User: The target is a tetratricopeptide repeat protein from fabids.

Target sequence: MLFQVDLLLGKAYSDWGHINDAVSVYDRLISSHPDDFRGYLAKGIILKENGKVGDAERMFIQARFFAPENAKALVDRFARQ

Starting antibody Fv, each chain numbered sequentially: VH: QVQLQESGPGLVAPSQSLSITCTVSGFSLSKRLLNWVRQPPGKGLEWLGMILGSGNTRYNSALKSRLSISKDNSKSQVFLKMNSLHTDDTARYYCARTKHLFMDYWGQGTTVTVSS VL: DIVLTQSPASLSASVGETVTITCRASGNINGAVAWYQQKQGKSPQLLVYYSDELEDGVPSRFSGSGSGTQYSLKINSLQPDDFGSYYCQHFVVSPLTFGGGTKLEIK

Computed backbone of the complex, before any changes:
């Protein structure tokens, strides 16, 4: 429940254009759940959308490693585009 | 100050089990991944497995049936158990902390000799 | 499993020379590669991560590069303290694997 709330909060901050707040929320998720791919994926998406392509690629590497097999293709799609 | 130290049996007979403890300090095991890596005498590095912050594990494919990695976060300890030892399991055994899946701090290693 | 093939397996070079060690992956590893130095009798030490990022305290004469399946570690102006073994390691999927190593001997 707390994980899901923070995931949605980060998305809300991103949708509002509050990128630094979104990154801070996702960094909290990664710190508390270091092997859940969703925190890394969400942070990678935000970084890429804001022109930080190198930093995004590093997040997608982490996301892909931790993603279950059925989610790896999703991560790969975000990393390509 | 990050530190990792391995403690193991030194000498073990074939067919027996190996148990090694990695005691860590300077970081939380709930927030970092820990790896086990071994190095036979005169040979290269071989990854054995990892334990995630969650307690989930990943193992070397060839050794998976013989390996068990566990931890006790409150004691800052990670444990490696390997069953059905062969003389080929003679090696120096390391624990290493991960920073985003690469190993930024390594213990000194402990040598295990498997011999009758 | 992704196999990492390092070349050369051993290398002799003189102080002041530039050397390059290569690591070829059996599949695309997208820059998820680290390089380690291991001096005789010591534990490995991280040199480079994410293909081209230097770990803090590593001399700038070390550099990493590559993409896809081909990666390199370059040591400019070789020093006596650089002798030892070098390993690449990928972290794109489980299991993690190391290259076979390169032993660097200084003349």
């Amino acid at each position: 429940m707390l994980f899901q709330v923070d995931l949605l909060l980060g998305k809300a901050y991103s949708d509002w254009g509050h990128i630094n707040d979104a990154v801070s929320v996702y960094d909290r998720l990664i710190s508390s759940h270091p092997d859940d791919f969703r925190g890394y994926l969400a942070k990678g998406i935000i970084l890429k959308e804001n022109g930080k392509v190198g930093d995004a690629e590093r997040m997608f590497i982490q996301a892909r490693f931790f993603a279950p097999e059925n989610a790896k293709a999703l991560v790969d799609r975000f990393a390509r585009q | 100050q990050v530190q990792l130290q391995e403690s193991g049996p030194g000498l073990v007979a074939p067919s027996q089990s190996l148990s090694i403890t990695c005691t860590v300090s300077g970081f939380s095991l709930s927030k970092r991944l820990l790896n086990w890596v071994r190095q036979p005498p005169g040979k290269g590095l071989e990854w054995l497995g990892m334990i995630l912050g969650s307690g989930n594990t990943r193992y070397n494919s060839a050794l998976k049936s013989r390996l068990s990695i566990s931890k006790d976060n409150s004691k800052s300890q990670v444990f490696l158990k390997m069953n059905s030892l062969h003389t080929d399991d003679t090696a120096r055994y390391y624990c290493a902390r991960t920073k985003h899946l690469f190993m930024d701090y390594w213990g000194q290693g402990t040598t295990v000799t498997v011999s009758s | 499993d992704i196999v990492l093939t390092q070349s050369p397996a051993s290398l002799s070079a003189s102080v002041g020379e530039t050397v390059t060690i290569t690591c070829r992956a059996s599949g695309n590893i997208n820059g998820a590669v680290a390089w380690y130095q291991q001096k005789q009798g010591k534990s490995p030490q991280l040199l480079v991560y994410y293909s081209d990022e230097l770990e803090d305290g590593v001399p700038s004469r070390f550099s990493g590069s590559g993409s896809g399946t081909q990666y390199s570690l370059k040591i400019n102006s070789l020093q006596p303290d650089d002798f030892g073994s070098y390993y690449c390691q990928h972290f794109v999927v489980s299991p993690l694997t190391f290259g076979g190593g390169t032993k660097l001997e200084i003349k």

All structures and binding effects here are computed predictions, not measurements.

The first candidate swaps heavy Arg58→Lys, heavy His100→Gln and light Ala32→Met. What happens?

Model: Originally, heavy Arg58 grazes target Phe65 and Phe66, heavy His100 meets target Gln62 through packing and a backbone hydrogen bond, and light Ala32 touches target Ile61. The candidate ranks better and becomes the reference. Light Met32 spans target Arg58, Ile61 and Gln62, heavy Lys58 rests on target Phe65 and hydrogen-bonds to its backbone, and heavy Gln100 keeps the backbone bond. Fuller coverage of this helix may help, though no swap is isolated.

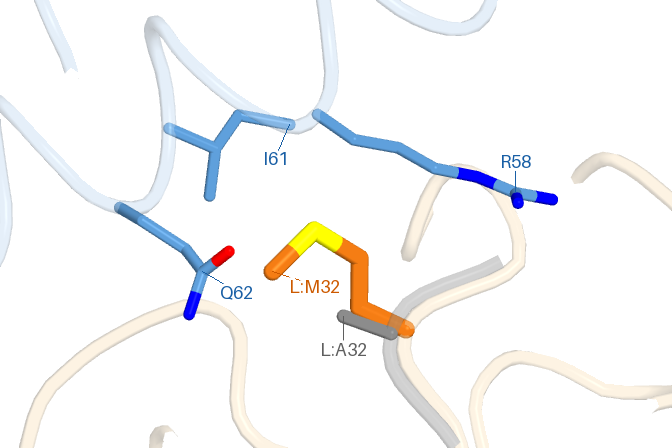
Light Ala32→Met by target Arg58, Ile61 and Gln62, with the old side chain gray and overlaid on the new pose, the new one orange and the target blue. These views use one predicted model apiece and draw its polar contacts as dashes; the discussion ignores those that don't recur across predictions.

User: What about heavy Leu52→Ile, light Gly31→Leu and light Val92→Ile?

Model: Heavy Leu52 lies against target Asp35, light Gly31 brushes target Arg58, and light Val92 touches target Ile61. Predicted binding is far weaker. No reliable pose emerges, so contacts cannot explain why.

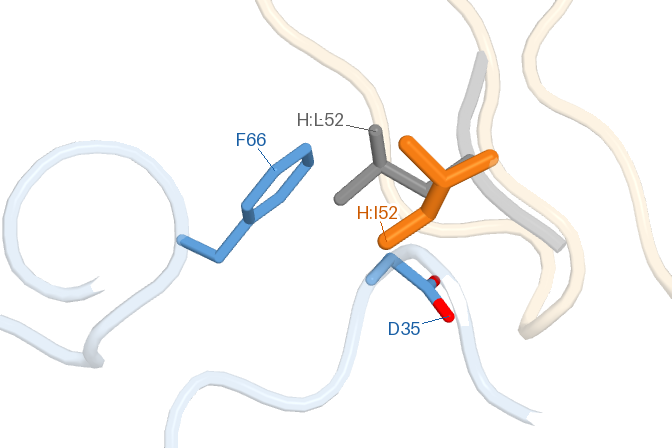
Heavy Leu52→Ile, overlaid on the earlier pose, by target Asp35 and Phe66.

User: And heavy Lys31→Ile, heavy Leu33→Trp and light Met32→Leu?

Model: Heavy Lys31 grazes target Pro34, heavy Leu33 covers target Pro34, Asp35 and Phe66, and light Met32 spans the helix. This ranks worse. Heavy Ile31 settles against target Pro34, but heavy Trp33 loses target Asp35, and light Leu32 reaches only target Ile61. Branched leucine may lack methionine's reach.

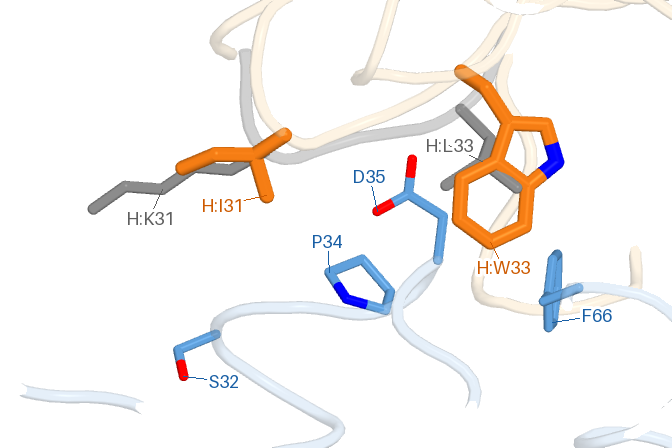
Heavy Leu33→Trp and Lys31→Ile by target Ser32, Pro34, Asp35 and Phe66.

User: How do heavy Leu101→Ile, light Val93→Leu and light Leu96→Ala fare?

Model: All three old residues touch target Phe65, light Val93 only faintly, and heavy Leu101 also meets target Phe66. The predicted effect is negative. Heavy Ile101 contacts target Gln62 and Phe66, while neither light replacement holds a steady contact. Uncovering target Phe65 may be the cost, even though light Phe91 now touches it.

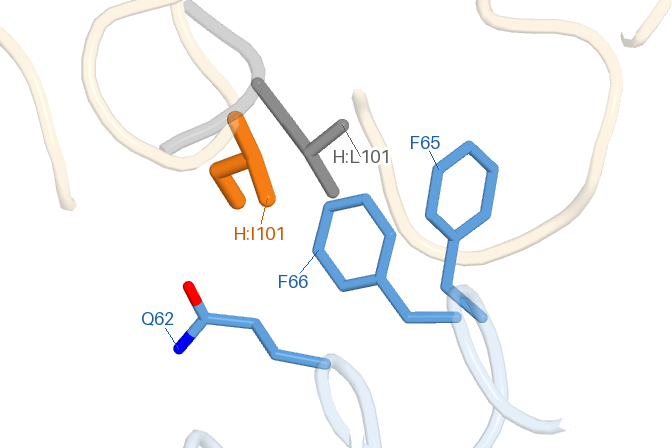
Heavy Leu101→Ile by target Gln62, Phe65 and Phe66.

User: What about heavy Leu101→Phe, light Tyr50→His and light Ser94→Asp?

Model: Heavy Leu101 touches target Phe65 and Phe66, light Tyr50 hydrogen-bonds to target Gln62, and light Ser94 rests on target Phe65. Predicted binding is reduced. Heavy Phe101 meets target Tyr40, Gln62 and Phe66, light His50 loses the hydrogen bond, and light Asp94 only skims target Phe65. A carboxylate plausibly sits poorly beside that nonpolar ring.

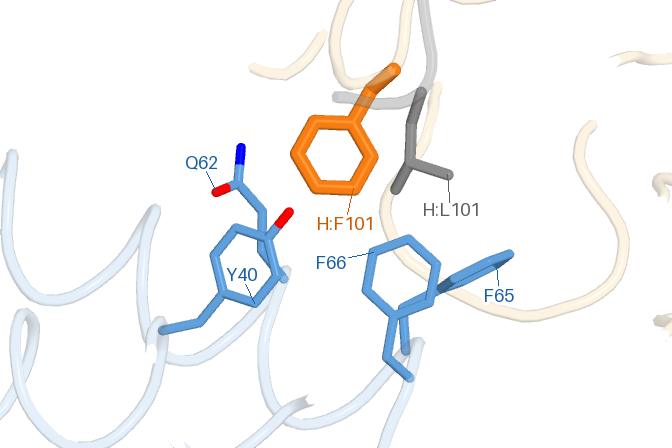
Heavy Leu101→Phe by target Tyr40, Gln62, Phe65 and Phe66.

User: And heavy Lys31→Met, light Gly31→Lys and light Tyr50→Phe?

Model: Heavy Lys31 and light Gly31 graze target Pro34 and Arg58 respectively, while light Tyr50 bonds to target Gln62. Predicted binding is essentially unchanged, and the reference stays. Heavy Met31 touches target Ser32, and light Phe50 leans on target Arg58, which light Lys31 hardly reaches. The tyrosine's hydrogen bond seems dispensable, or the new packing offsets its loss.

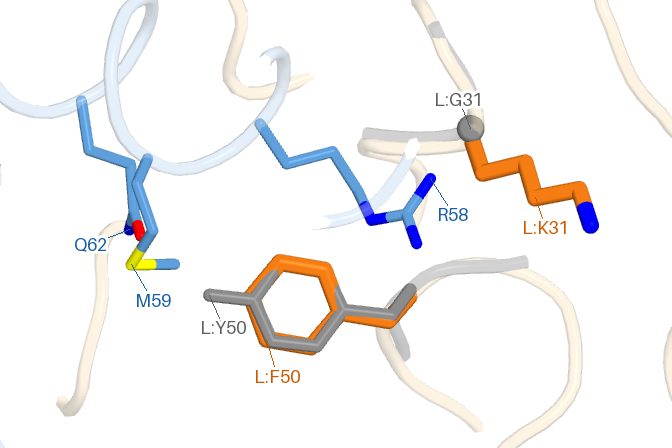
Light Tyr50→Phe and Gly31→Lys by target Arg58, Met59 and Gln62.

User: What comes of heavy Leu101→Asp, light Tyr50→Glu and light Val93→Asp?

Model: Heavy Leu101 covers target Phe65 and Phe66, light Tyr50 bonds to target Gln62, and light Val93 skims target Phe65. The set is predicted to be tolerated, ranking about level, and is not kept. The new acids make only glancing contacts. Compensation may come from heavy Ser54 hydrogen-bonding to target Asp35 and light Phe91 meeting target Phe65, but contacts do not fully explain the tolerance.

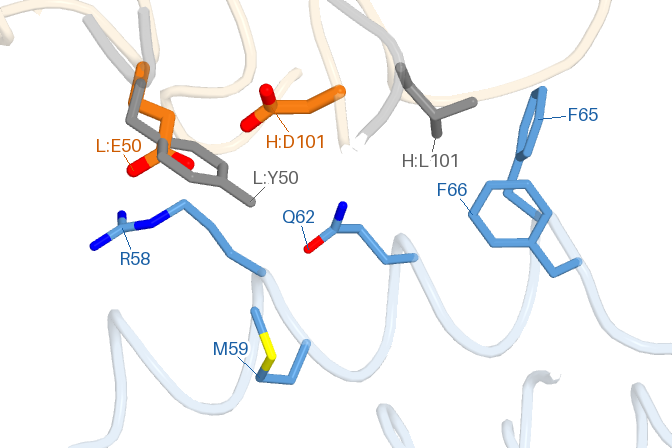
Heavy Leu101→Asp and light Tyr50→Glu by target Arg58, Gln62, Phe65 and Phe66.

User: How about heavy Lys31→Leu, heavy Met50→Leu and light Ser94→Trp?

Model: Heavy Lys31 brushes target Pro34, and heavy Met50 and light Ser94 both touch target Phe65. This ranks far worse. Heavy Leu31 stays peripheral. Light Trp94 still meets target Phe65, but heavy Leu50 and Lys58 lose it. Disrupted packing around that ring probably outweighs new salt bridges from light Asp52 and Glu53 to target Arg58.

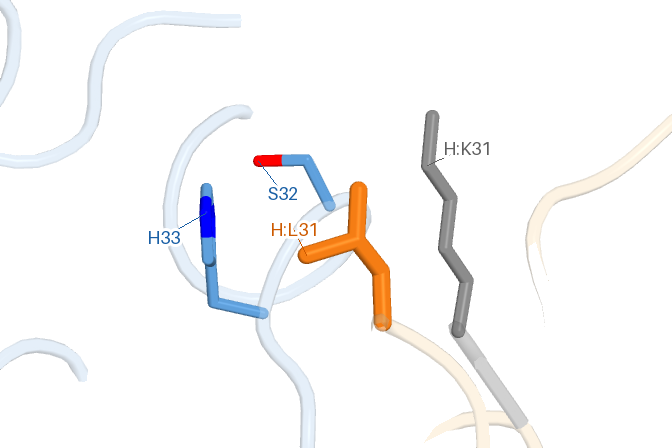
Heavy Lys31→Leu by target Ser32 and His33.

User: And heavy Gly53→Asn, heavy Lys58→Tyr and light Met32→Trp?

Model: Heavy Gly53 bonds through its backbone to target Asp35, heavy Lys58 holds target Phe65, and light Met32 spans target Arg58, Ile61 and Gln62. Predicted binding is weaker. Heavy Tyr58 preserves the lysine's contacts, but heavy Asn53 trades the bond for contact with target Pro34. Light Trp32 bonds to target Arg58's backbone yet leaves target Ile61. Either loss could matter.

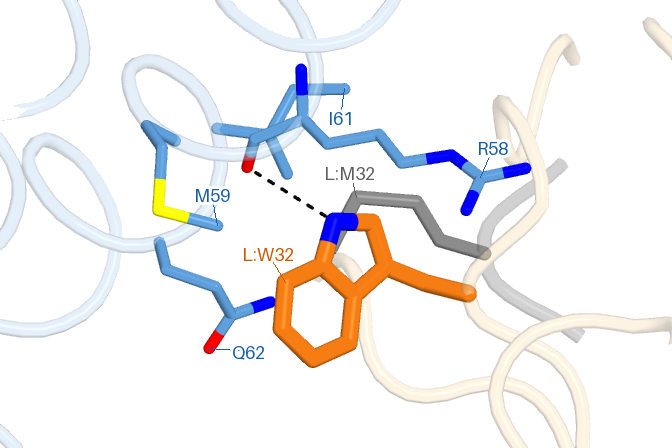
Light Met32→Trp by target Arg58, Met59, Ile61 and Gln62.

User: What about heavy Gly53→Ala, heavy Ser54→Lys and light Gly31→Thr?

Model: Both heavy residues make backbone hydrogen bonds to target Asp35, and light Gly31 grazes target Arg58. Predicted binding is improved, making this the reference. With those bonds intact, heavy Ala53 adds packing against target Pro34, heavy Lys54 forms a salt bridge with target Asp36, and light Thr31 hydrogen-bonds to target Arg58. A methyl group and a positive charge plausibly suit this proline-containing, acidic loop.

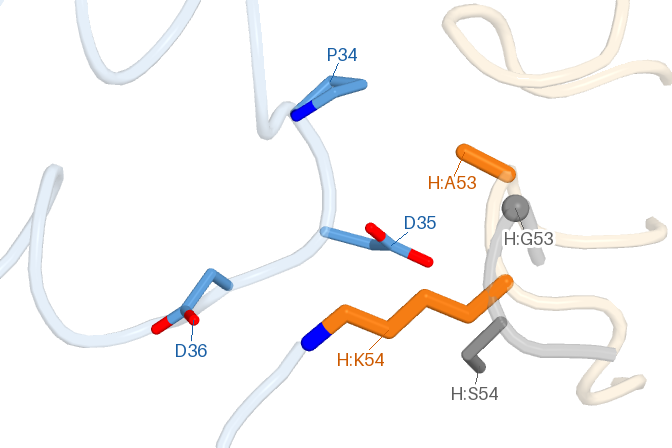
Heavy Ser54→Lys and Gly53→Ala by target Pro34, Asp35 and Asp36.

User: How do heavy Leu33→Phe, heavy Ala53→His and light Asn30→Val compare?

Model: Heavy Leu33 touches target Pro34 and Phe66, heavy Ala53 holds target Pro34 and Asp35, and light Asn30 meets target Ile61. The combination is predicted to be very damaging. Heavy Phe33 adds target Asp35 and light Val30 adds target Glu57, but heavy His53 loses the backbone bond and heavy Lys54 lets go of the loop. The bulky rings may crowd it.

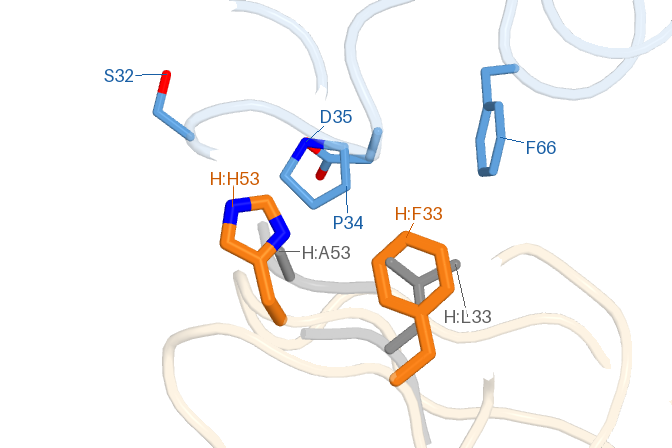
Heavy Leu33→Phe and Ala53→His by target Ser32, Pro34, Asp35 and Phe66.

User: And heavy Ala53→Leu, light Val93→His and light Ser94→Phe?

Model: Heavy Ala53 sits at target Pro34 and Asp35, while light Ser94 and, faintly, light Val93 touch target Phe65. The candidate ranks worse. The replacements keep those contacts, but heavy Met50 loses target Phe65, heavy Leu52 loses target Phe66, and heavy Lys54 loses its backbone bond. Added bulk seems to displace neighbours.

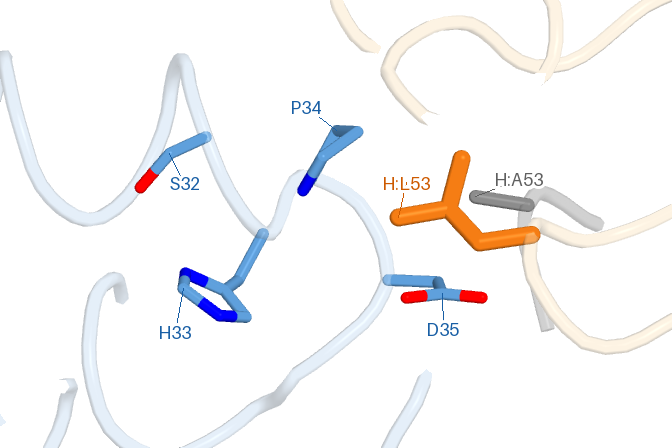
Heavy Ala53→Leu by target Ser32, His33, Pro34 and Asp35.

User: What follows from heavy Leu52→Ser, light Val93→Phe and light Ser94→Gly?

Model: Heavy Leu52 bridges target Asp35 and Phe66, and the light pair borders target Phe65. Predicted binding is greatly reduced. Heavy Ser52 hydrogen-bonds to target Asp35 but abandons target Phe66. Light Phe93 merely brushes target Arg64, and light Gly94 and Leu96 lose target Phe65. The new bond apparently cannot replace packing on both rings.

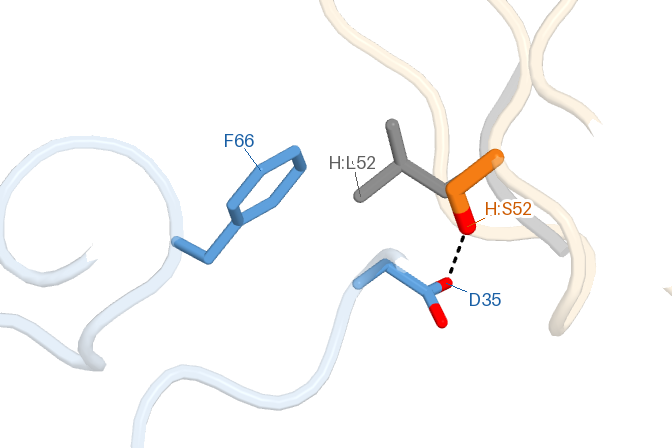
Heavy Leu52→Ser by target Asp35 and Phe66.

User: How about heavy Leu52→Lys, heavy Lys54→Arg and light Val92→Pro?

Model: Heavy Leu52 touches target Asp35 and Phe66, heavy Lys54 holds target Asp35 and Asp36, and light Val92 meets target Ile61. The predicted effect is strongly negative. Heavy Lys52 lies on target Phe65 and Phe66, heavy Arg54 moves the salt bridge to target Asp35, and light Pro92 retains its contact. Target Phe65 loses light Ser94 and its bond with heavy Lys58. Burying a charge beside the rings may be costly.

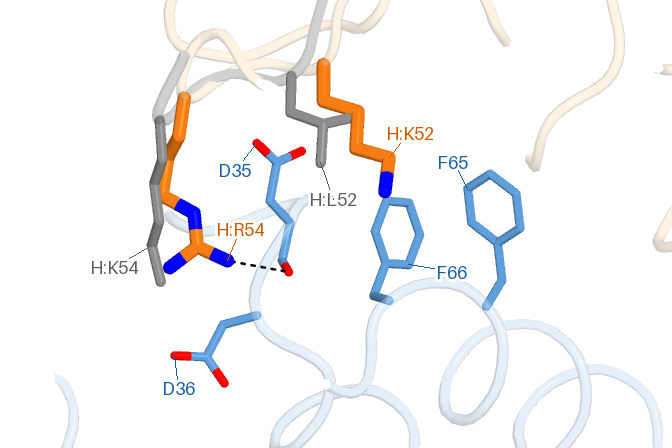
Heavy Lys54→Arg and Leu52→Lys by target Asp35, Asp36, Phe65 and Phe66.

User: And heavy Leu33→Ile, heavy Thr98→Ala and light Val92→Tyr?

Model: Heavy Leu33 touches target Pro34 and Phe66, heavy Thr98 has no lasting target contact, and light Val92 meets target Ile61. This is predicted to be advantageous and becomes the reference. Heavy Ile33 adds target Asp35, heavy Ala98 remains out of contact, and light Tyr92 keeps target Ile61. Heavy Gln100 gains target Ile30 and Tyr40, while heavy Lys54 trades its salt bridge for a bond to target Asp35's backbone. A closer overall fit may be responsible, although heavy Lys58 loses its hydrogen bond.

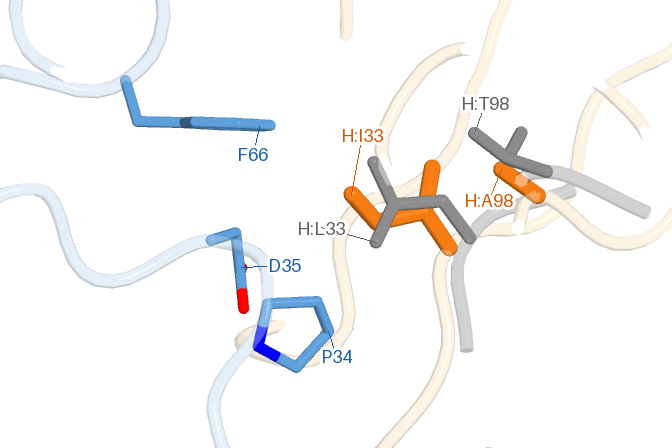
Heavy Leu33→Ile and Thr98→Ala with target Pro34, Asp35 and Phe66.

User: What about heavy Ile33→Gln, heavy Met50→Lys and light Met32→Phe?

Model: Heavy Ile33 covers target Pro34, Asp35 and Phe66, heavy Met50 touches target Phe65, and light Met32 spans the helix. This ranks far worse. Polar groups may suit the aromatic patch poorly, but without a dependable pose that is conjecture.

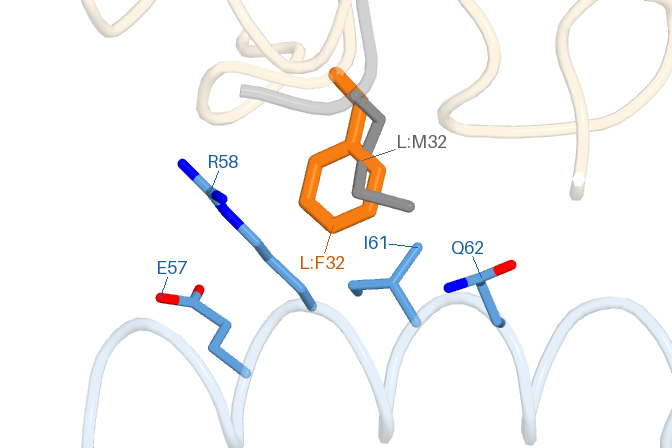
Light Met32→Phe by target Glu57, Arg58, Ile61 and Gln62.

User: Which design ranks best overall, and what does this target want?

Model: The reference that adds heavy Ile33, heavy Ala98 and light Tyr92 to the two earlier retained sets leads, ranking far better than the start.

Final sequence: VH: QVQLQESGPGLVAPSQSLSITCTVSGFSLSKRILNWVRQPPGKGLEWLGMILAKGNTKYNSALKSRLSISKDNSKSQVFLKMNSLHTDDTARYYCARAKQLFMDYWGQGTTVTVSS VL: DIVLTQSPASLSASVGETVTITCRASGNINTMVAWYQQKQGKSPQLLVYYSDELEDGVPSRFSGSGSGTQYSLKINSLQPDDFGSYYCQHFYVSPLTFGGGTKLEIK

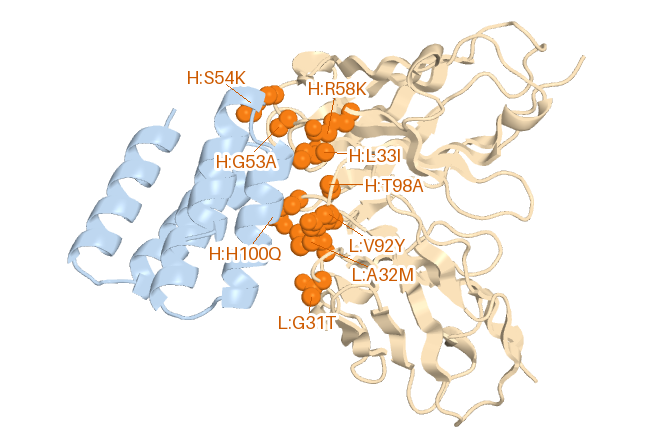
The final complex, with the target pale blue, the binder pale orange and side chains that differ from the start as orange spheres.

Because swaps come in groups, individual preferences are inferences. The predictions favor moderately sized nonpolar side chains around target Phe65 and Phe66: heavy Ile33, Met50 and Leu52, and light Leu96, alongside small light Ser94. At the target loop from Pro34 to Asp36, they favor compact heavy Ala53 and positive heavy Lys54, both with backbone bonds to target Asp35. Along target Arg58, Ile61 and Gln62, they favor flexible light Met32, with light Tyr92 packing, light Thr31 hydrogen-bonding, and light Asp52 and Glu53 supplying salt bridges.

Heavy 101 and light 50 tolerate change in some combinations. The predictions argue against aromatic rings at heavy 33 or light 32, anything larger than alanine at heavy 53, and replacing heavy Met50, heavy Leu52 or light Ser94.